Nanobody mutations against a Vibrio DUF6950 family protein

Target, a DUF6950 family protein from Vibrio: MEGEKLMNSFQKEVALIELVDELVHRPFVIGQTDCNMVALKVLKHLADIDWYDRLYNRYKTYAGGARVAKKETGYSNILDAFGELDCLEQIPLERATVGDIIVIKEKHFSSCLIHLGQQVLMASHITNKIELGHVDYDEIKAQVHKVYRVK

Starting nanobody, numbered sequentially along the chain: QVQLVESGGGSVQAGGSLRLSCAASGSISSFAAVAWFRQAPGKGREGVAVIGSTTYYADAVKGRFTISQDNAKNTLYLQMNSLKPEDTAMYYCAAVYMRGPGDDVLDEEVYFYWGQGTQVTVSS

This is the structural model for those sequences.
Amino acid sequence: MEGEKLMNSFQKEVALIELVDELVHRPFVIGQTDCNMVALKVLKHLADIDWYDRLYNRYKTYAGGARVAKKETGYSNILDAFGELDCLEQIPLERATVGDIIVIKEKHFSSCLIHLGQQVLMASHITNKIELGHVDYDEIKAQVHKVYRVK
Amino acid sequence: QVQLVESGGGSVQAGGSLRLSCAASGSISSFAAVAWFRQAPGKGREGVAVIGSTTYYADAVKGRFTISQDNAKNTLYLQMNSLKPEDTAMYYCAAVYMRGPGDDVLDEEVYFYWGQGTQVTVSS
Repeated sequence: MEGEKLMNSFQKEVALIELVDELVHRPFVIGQTDCNMVALKVLKHLADIDWYDRLYNRYKTYAGGARVAKKETGYSNILDAFGELDCLEQIPLERATVGDIIVIKEKHFSSCLIHLGQQVLMASHITNKIELGHVDYDEIKAQVHKVYRVK
Repeated sequence: QVQLVESGGGSVQAGGSLRLSCAASGSISSFAAVAWFRQAPGKGREGVAVIGSTTYYADAVKGRFTISQDNAKNTLYLQMNSLKPEDTAMYYCAAVYMRGPGDDVLDEEVYFYWGQGTQVTVSS
């Protein structure tokens, strides 16, 4: 069992609201609030996975993050390691809902968004901070690699 | 997997010139930054020249070294003129697909892919 017993949907929503309140408007800082660290924080709160604690503030560059992730999980891209976690199930994009982690993959990099219904939790390159944003899923559908839900 | 292979190193008298090449196994234009680093014996690896959004040079080599790339050949170059004994080092090619805003592109921690290096020796 990865972390705590199963949470009901109400407990997950409360945990997500608290997590969003903590993160929204924080500065974007690689190694603390980058999209990988945001996803790992969701796993910490919803599934008691300790990867957030093992990676936090241990890198200051994307390349540094890949090196730490490979050391701790065996994957240079931590989001690729999510498939190894028993606490996560894969969800079709069309059934994504609040709390799901949406992994976006380009040819040479990946990022993630946290589904919050009408909005997503994301890093903003315009404001350089964590924000609630709006995404047209039809526009990004080809780039979505996986959607993960905490069981 | 990206492979980077340096060539063109050698021995030269002070005041001389060398041109280093770095052959990449993939498309060099896909990198967010490509760079030359160097490491003198007993010292840390230091950034020399970078092509990213713009071109950057370490202060010690400005005006003497020129970084360039040939996308058709997937090759990065370092033209080194007016060489000094303190330029003696192992020279490395480095690359990365993604960099953060505010990254110091002369910092080795920014780069993920590295070649094995080519030795440059400058005698007095």

Every structure and every effect on binding described here comes from computation, and none from experiment.

1. The starting nanobody is the first baseline, and it has no reliable placement on the target, so its residues have no assigned partners. What follows from Glu109→Val/Val110→Ser in its CDR3 loop, which trades an acid for a hydrophobic side chain and makes the neighbor small and polar? The mutant scores below the baseline and is set aside. Its placement is also uncertain, so no contact explains the drop.

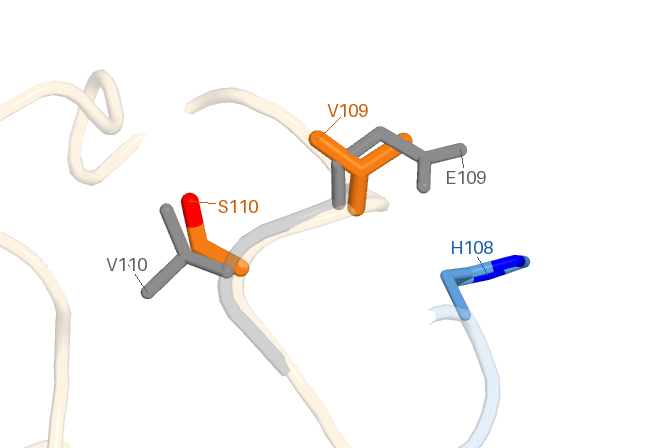
Overlay of Glu109→Val/Val110→Ser near target His108, with old side chains gray, new ones orange and target residues blue. Dashes in these pictures mark polar contacts in a single prediction; the text counts only contacts that most of the models share.

2. How does Glu109→Asn/Val110→Met fare, giving the same unplaced pair a neutral amide and a longer, flexible hydrophobic side chain? Predicted binding is reduced, and the baseline stays. No clear binding mode emerges. Loss of the Glu109 charge is shared with the previous mutant and may matter, but Val110 changes in both as well.

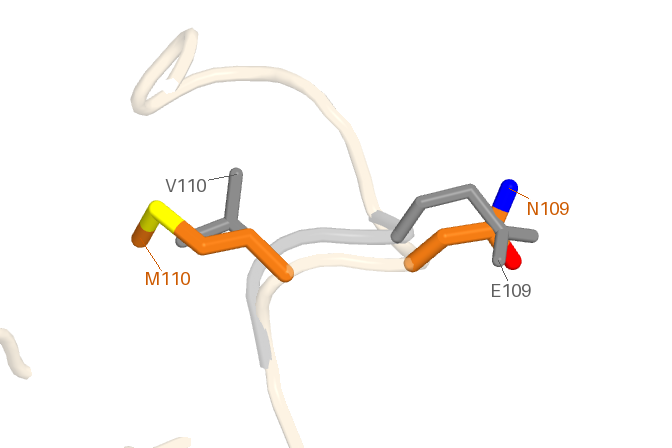
Overlay of Glu109→Asn/Val110→Met, with no target residue close enough to draw.

3. Pro101 restricts the backbone of the nanobody's CDR3 and, like Glu109, has no assigned partner. What is the effect of Pro101→Leu/Glu109→Ala? This mutant ranks lower and is dropped. It has no dependable position on the target, so a looser loop or the missing charge can only be guessed at as the cause.

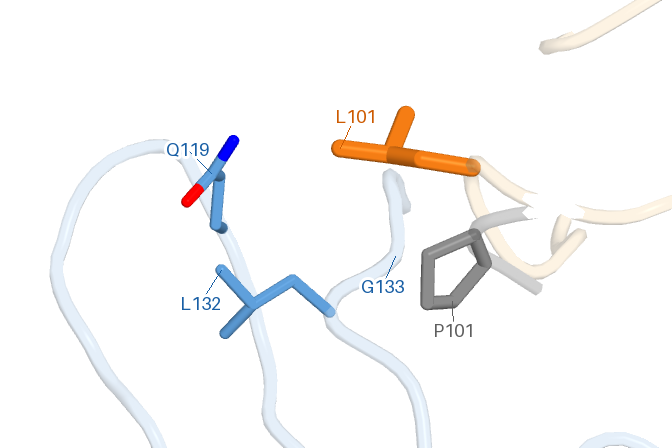
Overlay of Pro101→Leu with target Gln119, Leu132 and Gly133.

4. Tyr97→Trp/Tyr111→Ala enlarges one CDR3 aromatic and removes another, neither with known contacts. Does the exchange help or hurt? It is computed to be unfavorable, and the starting nanobody remains the baseline. The complex is still poorly defined, which leaves open whether the added bulk or the lost ring is responsible.

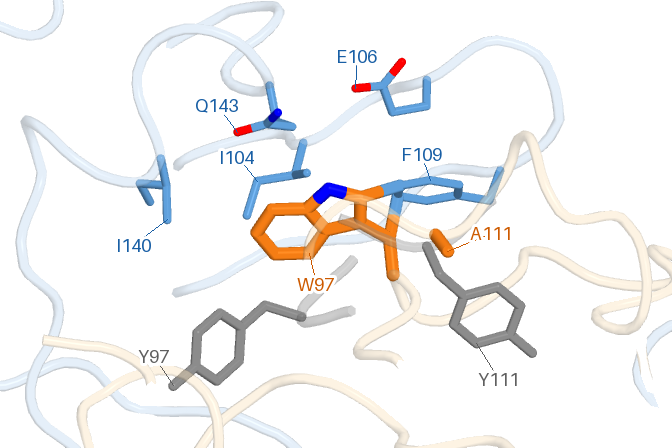
Overlay of Tyr97→Trp/Tyr111→Ala with target Ile104, Glu106, Phe109, Ile140 and Gln143.

5. Ser30→Asp/Tyr97→Phe adds a negative charge to CDR1 and takes the hydroxyl off a CDR3 ring, again at positions without known contacts. How does it compare? It scores above the start and becomes the baseline. The nanobody now takes a defined position: Asp30 lies against target Lys107 and His108, forming a salt bridge with the lysine and a hydrogen bond with the histidine, while Phe97 rests on that same histidine. An acid plausibly complements this basic, polar loop, and a plain ring may fit beside it without the cost of burying a hydroxyl. The mutations arrive together, so neither can claim the gain alone.

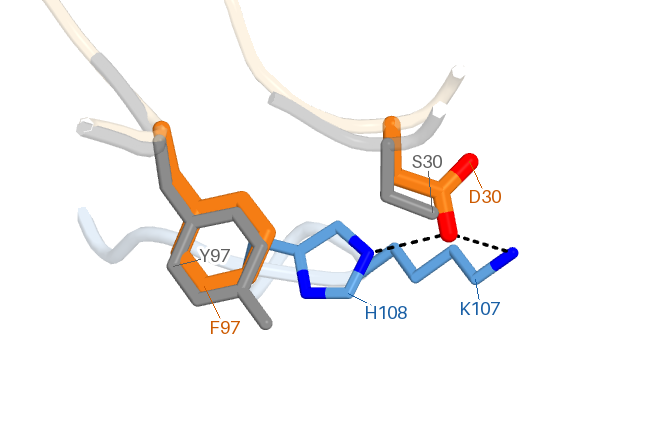
Close-up of Ser30→Asp/Tyr97→Phe with target Lys107 and His108.

6. In the baseline's CDR3, Asp103 grazes target Ile30, Lys60 and Thr61, and Tyr111 makes a backbone hydrogen bond with target Arg67. What happens with aliphatic side chains at both positions, Asp103→Leu/Tyr111→Val? Predicted binding is sharply reduced, and the mutant is discarded. It can no longer be placed reliably. A backbone bond need not depend on side-chain identity, so the cause may be an altered loop shape, or perhaps the removal of an acid near target Lys60.

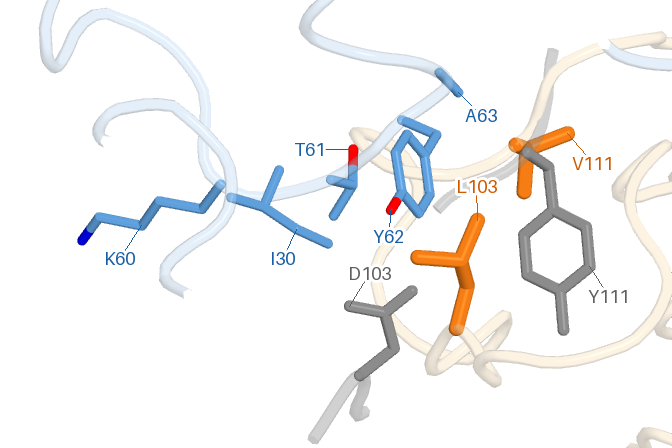
Overlay of Asp103→Leu/Tyr111→Val with target Ile30, Lys60, Thr61, Tyr62 and Ala63.

7. Nanobody Arg99, in CDR3, only brushes target Tyr62, whereas Glu109 forms backbone hydrogen bonds with target Thr61 and Arg67 and a salt bridge with that arginine. Where does Arg99→Ile/Glu109→Thr rank? It ranks far lower, leaving the baseline in place. The defined binding mode disappears. Threonine is short and uncharged and cannot keep the salt bridge, which is a likely reason, although the isoleucine may contribute.

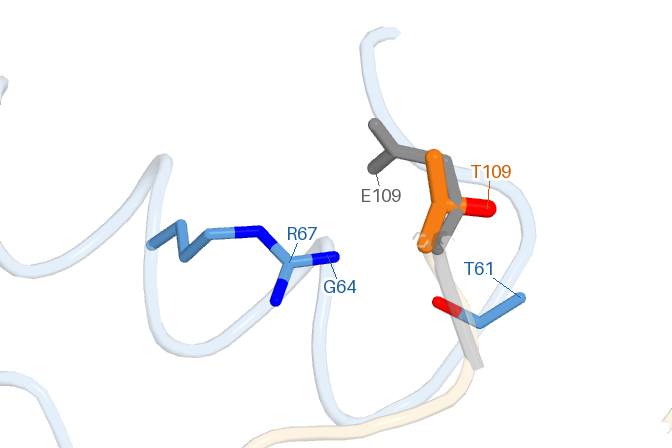
Overlay of Glu109→Thr with target Thr61, Gly64 and Arg67.

8. The nanobody's Phe97 leans on target His108, and its Tyr111 has the backbone bond to target Arg67. What comes of Phe97→Ile/Tyr111→His? The result is a much poorer predicted binder and is not kept. No trustworthy contacts remain to inspect. Branched isoleucine may be a poor substitute for a flat ring against the target histidine, and the smaller, more polar ring at 111 may support the loop less well.

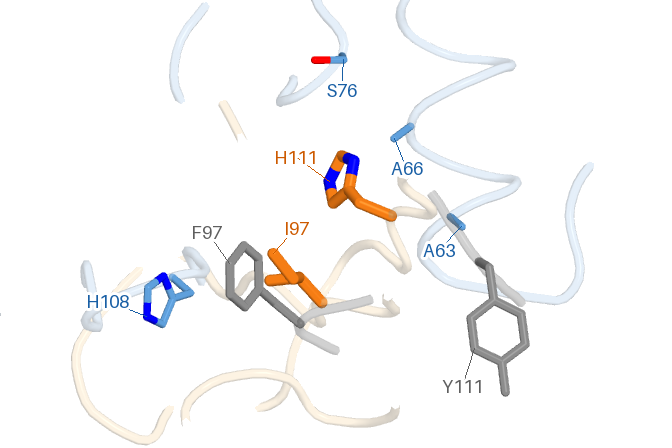
Overlay of Phe97→Ile/Tyr111→His with target Ala63, Ala66, Ser76 and His108.

9. Glu109→Gln/Val110→Tyr neutralizes the acid paired with target Arg67 and enlarges a valine that skims target Thr61 and Ala63. Which way does the prediction move? The mutant scores far below the baseline, which is retained. Its position on the target is unresolved. Glutamine keeps nearly the shape of glutamate, so the loss suggests that charge matters, but crowding by the new tyrosine could also account for it.

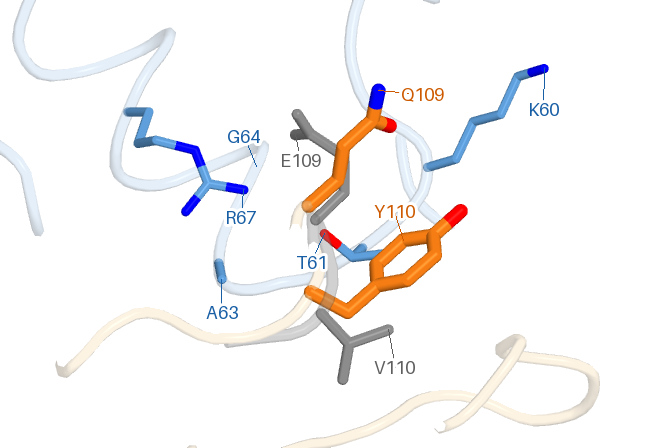
Overlay of Glu109→Gln/Val110→Tyr with target Lys60, Thr61, Ala63, Gly64 and Arg67.

10. What does Phe97→Tyr/Val110→Met do, restoring the hydroxyl on the ring beside target His108 and lengthening the side chain next to target Thr61 and Ala63? The pair is computed to be strongly unfavorable and is left behind. The nanobody loses its clear placement even though Asp30 is still present. This fits a preference for phenylalanine at 97, yet Met110 also appears in the lower-ranked second mutant, so the hydroxyl cannot be singled out.

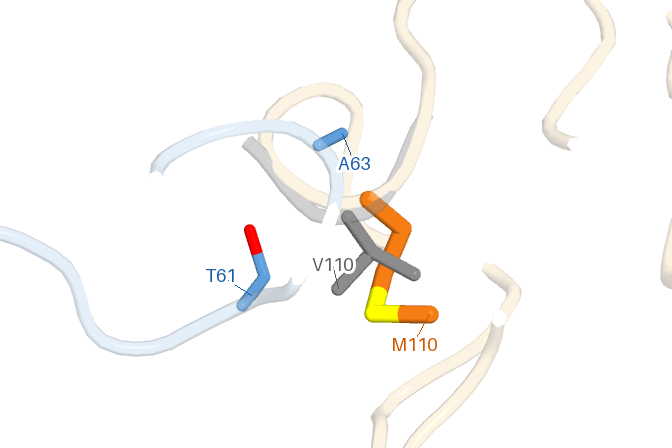
Close-up of Val110→Met with target Thr61 and Ala63.

11. In CDR3, Phe97 meets target His108 while Phe112 sits against Ala63 and Ala66 of a target helix. How does the nanobody respond to Phe97→Leu/Phe112→Ile, which keeps both positions hydrophobic but removes their rings? Predicted binding is greatly reduced, so the baseline holds. The mutant has no settled orientation. Hydrophobicity alone appears insufficient at one or both sites: position 97 may need a flat face, or isoleucine's branch close to the backbone may fit badly at 112.

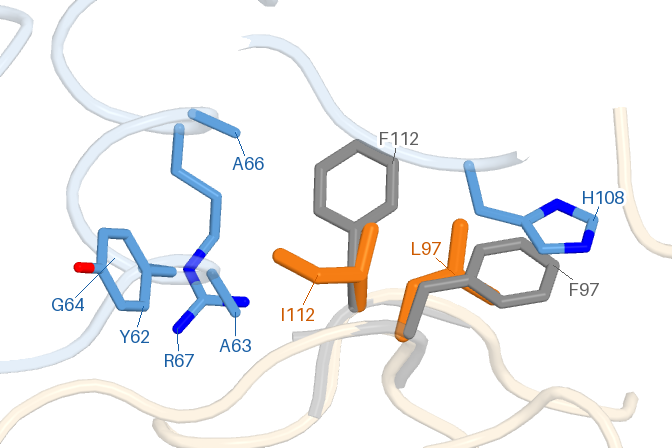
Overlay of Phe97→Leu/Phe112→Ile with target Tyr62, Ala63, Gly64, Ala66, Arg67 and His108.

12. Asp103→Asn/Glu109→Asn replaces two CDR3 acids with amides, the first in light contact with target Ile30, Lys60 and Thr61, the second bonded to target Thr61 and Arg67. How does this mutant score? It falls far below the baseline and is dropped. Its contacts cannot be assigned with confidence. Losing negative charge near the target's lysine and arginine is a reasonable explanation, consistent with every earlier replacement of Glu109.

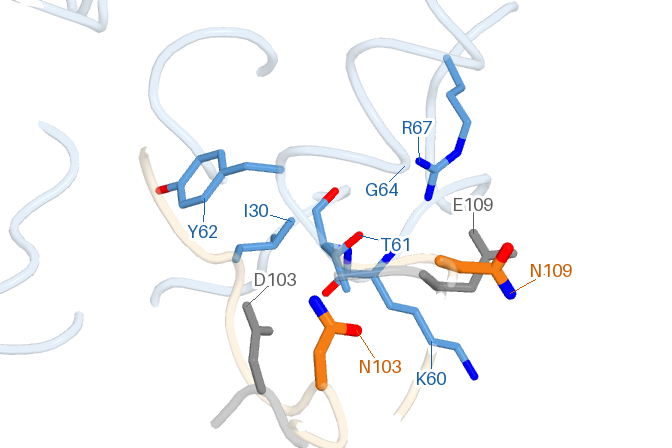
Overlay of Asp103→Asn/Glu109→Asn with target Ile30, Lys60, Thr61, Tyr62, Gly64 and Arg67.

13. Nanobody Glu108, also in CDR3, has no consistent partner, while Tyr111 makes its backbone bond with target Arg67. What is the result of Glu108→Asp/Tyr111→Val, which preserves the charge? It gives a far poorer predicted binder, and the baseline is unchanged. No reliable complex is modelled. Since the acid is merely shortened, and Val111 also features in the sixth mutant, suspicion falls on the loss of tyrosine, whose ring may help shape the loop. The contacts alone do not establish this.

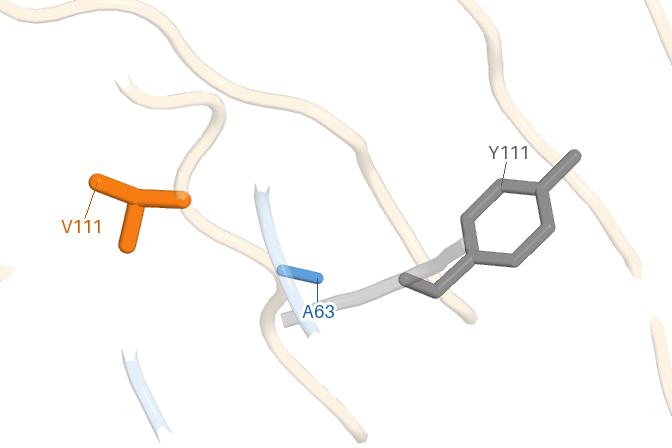
Overlay of Tyr111→Val with target Ala63.

14. In CDR3, Met98 lies against the target's Tyr62 and Phe109, and Phe112 against the target's Ala63 and Ala66. What follows from Met98→Gln/Phe112→Leu, which makes the first polar and removes the ring from the second? Predicted binding is greatly improved, and this mutant becomes the baseline. Gln98 and Leu112 touch the same target residues as their predecessors, so a change of partners does not explain the gain. Glutamine offers similar reach with a tip that may better tolerate water. Leucine may fit the small alanines more neatly than phenylalanine, without the branching near the backbone of the isoleucine tried earlier. Either mutation, or both, could be responsible.

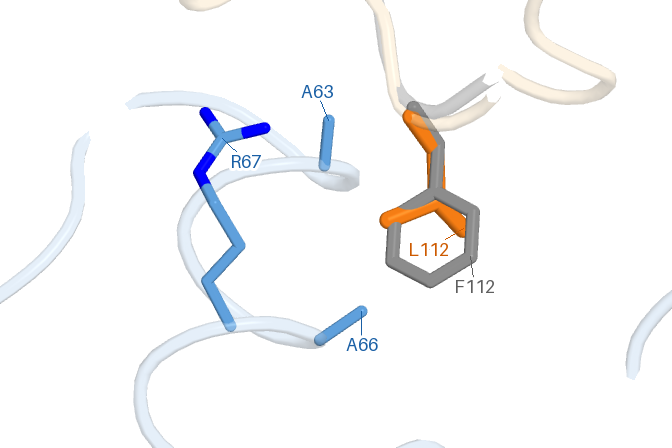
Close-up of Phe112→Leu with target Ala63, Ala66 and Arg67.

15. In this baseline, nanobody Glu109 still bonds with target Thr61 and Arg67, and Val110 lightly touches target Thr61 and Ala63. How does Glu109→His/Val110→Trp fare, with a ring at each position? It ranks far lower and is not carried forward. The nanobody's placement becomes uncertain again. Mostly neutral histidine is unlikely to replace the salt bridge to arginine, and tryptophan may be too bulky for the valine's space.

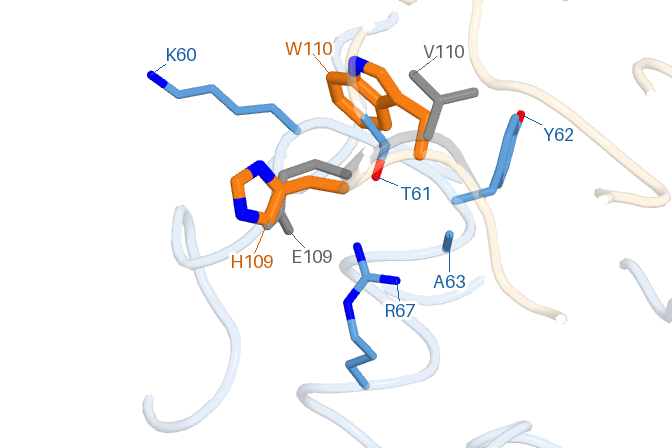
Overlay of Glu109→His/Val110→Trp with target Lys60, Thr61, Tyr62, Ala63 and Arg67.

The best design overall is the fourteenth mutant, which carries Ser30→Asp/Tyr97→Phe/Met98→Gln/Phe112→Leu relative to the start. It is a far better predicted binder than the starting nanobody, though confidence in its modelled interface is only moderate.

Its sequence: QVQLVESGGGSVQAGGSLRLSCAASGSISDFAAVAWFRQAPGKGREGVAVIGSTTYYADAVKGRFTISQDNAKNTLYLQMNSLKPEDTAMYYCAAVFQRGPGDDVLDEEVYLYWGQGTQVTVSS

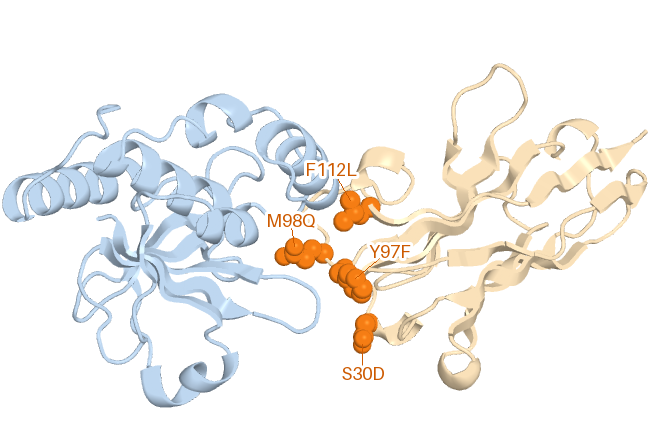
The whole final complex, with the target pale blue, the nanobody pale orange and the side chains that differ from the start as orange spheres.

Against this target, the predictions favor a binder that pairs acids with the basic residues and fits closely against the surfaces beside them. At the target's Lys107 and His108, that means aspartate at nanobody position 30 for a salt bridge and hydrogen bond, together with phenylalanine at 97 against the histidine. Along the target helix, it means glutamate at nanobody position 109 to pair with Arg67, and a CDR3 shape that preserves the backbone hydrogen bonds at 109 and 111. Glutamine at 98, against target Tyr62 and Phe109, and leucine at 112, against target Ala63 and Ala66, are favored as a pair.

The predictions disfavor mutants that remove the acid at nanobody position 103 or 109, replace Val110 or Tyr111, or put an aliphatic side chain or a larger ring in place of Phe97. Even lightly touching residues should therefore not be assumed free to change. Because every mutant alters two positions at once, these preferences are firmer for the combinations than for any single residue.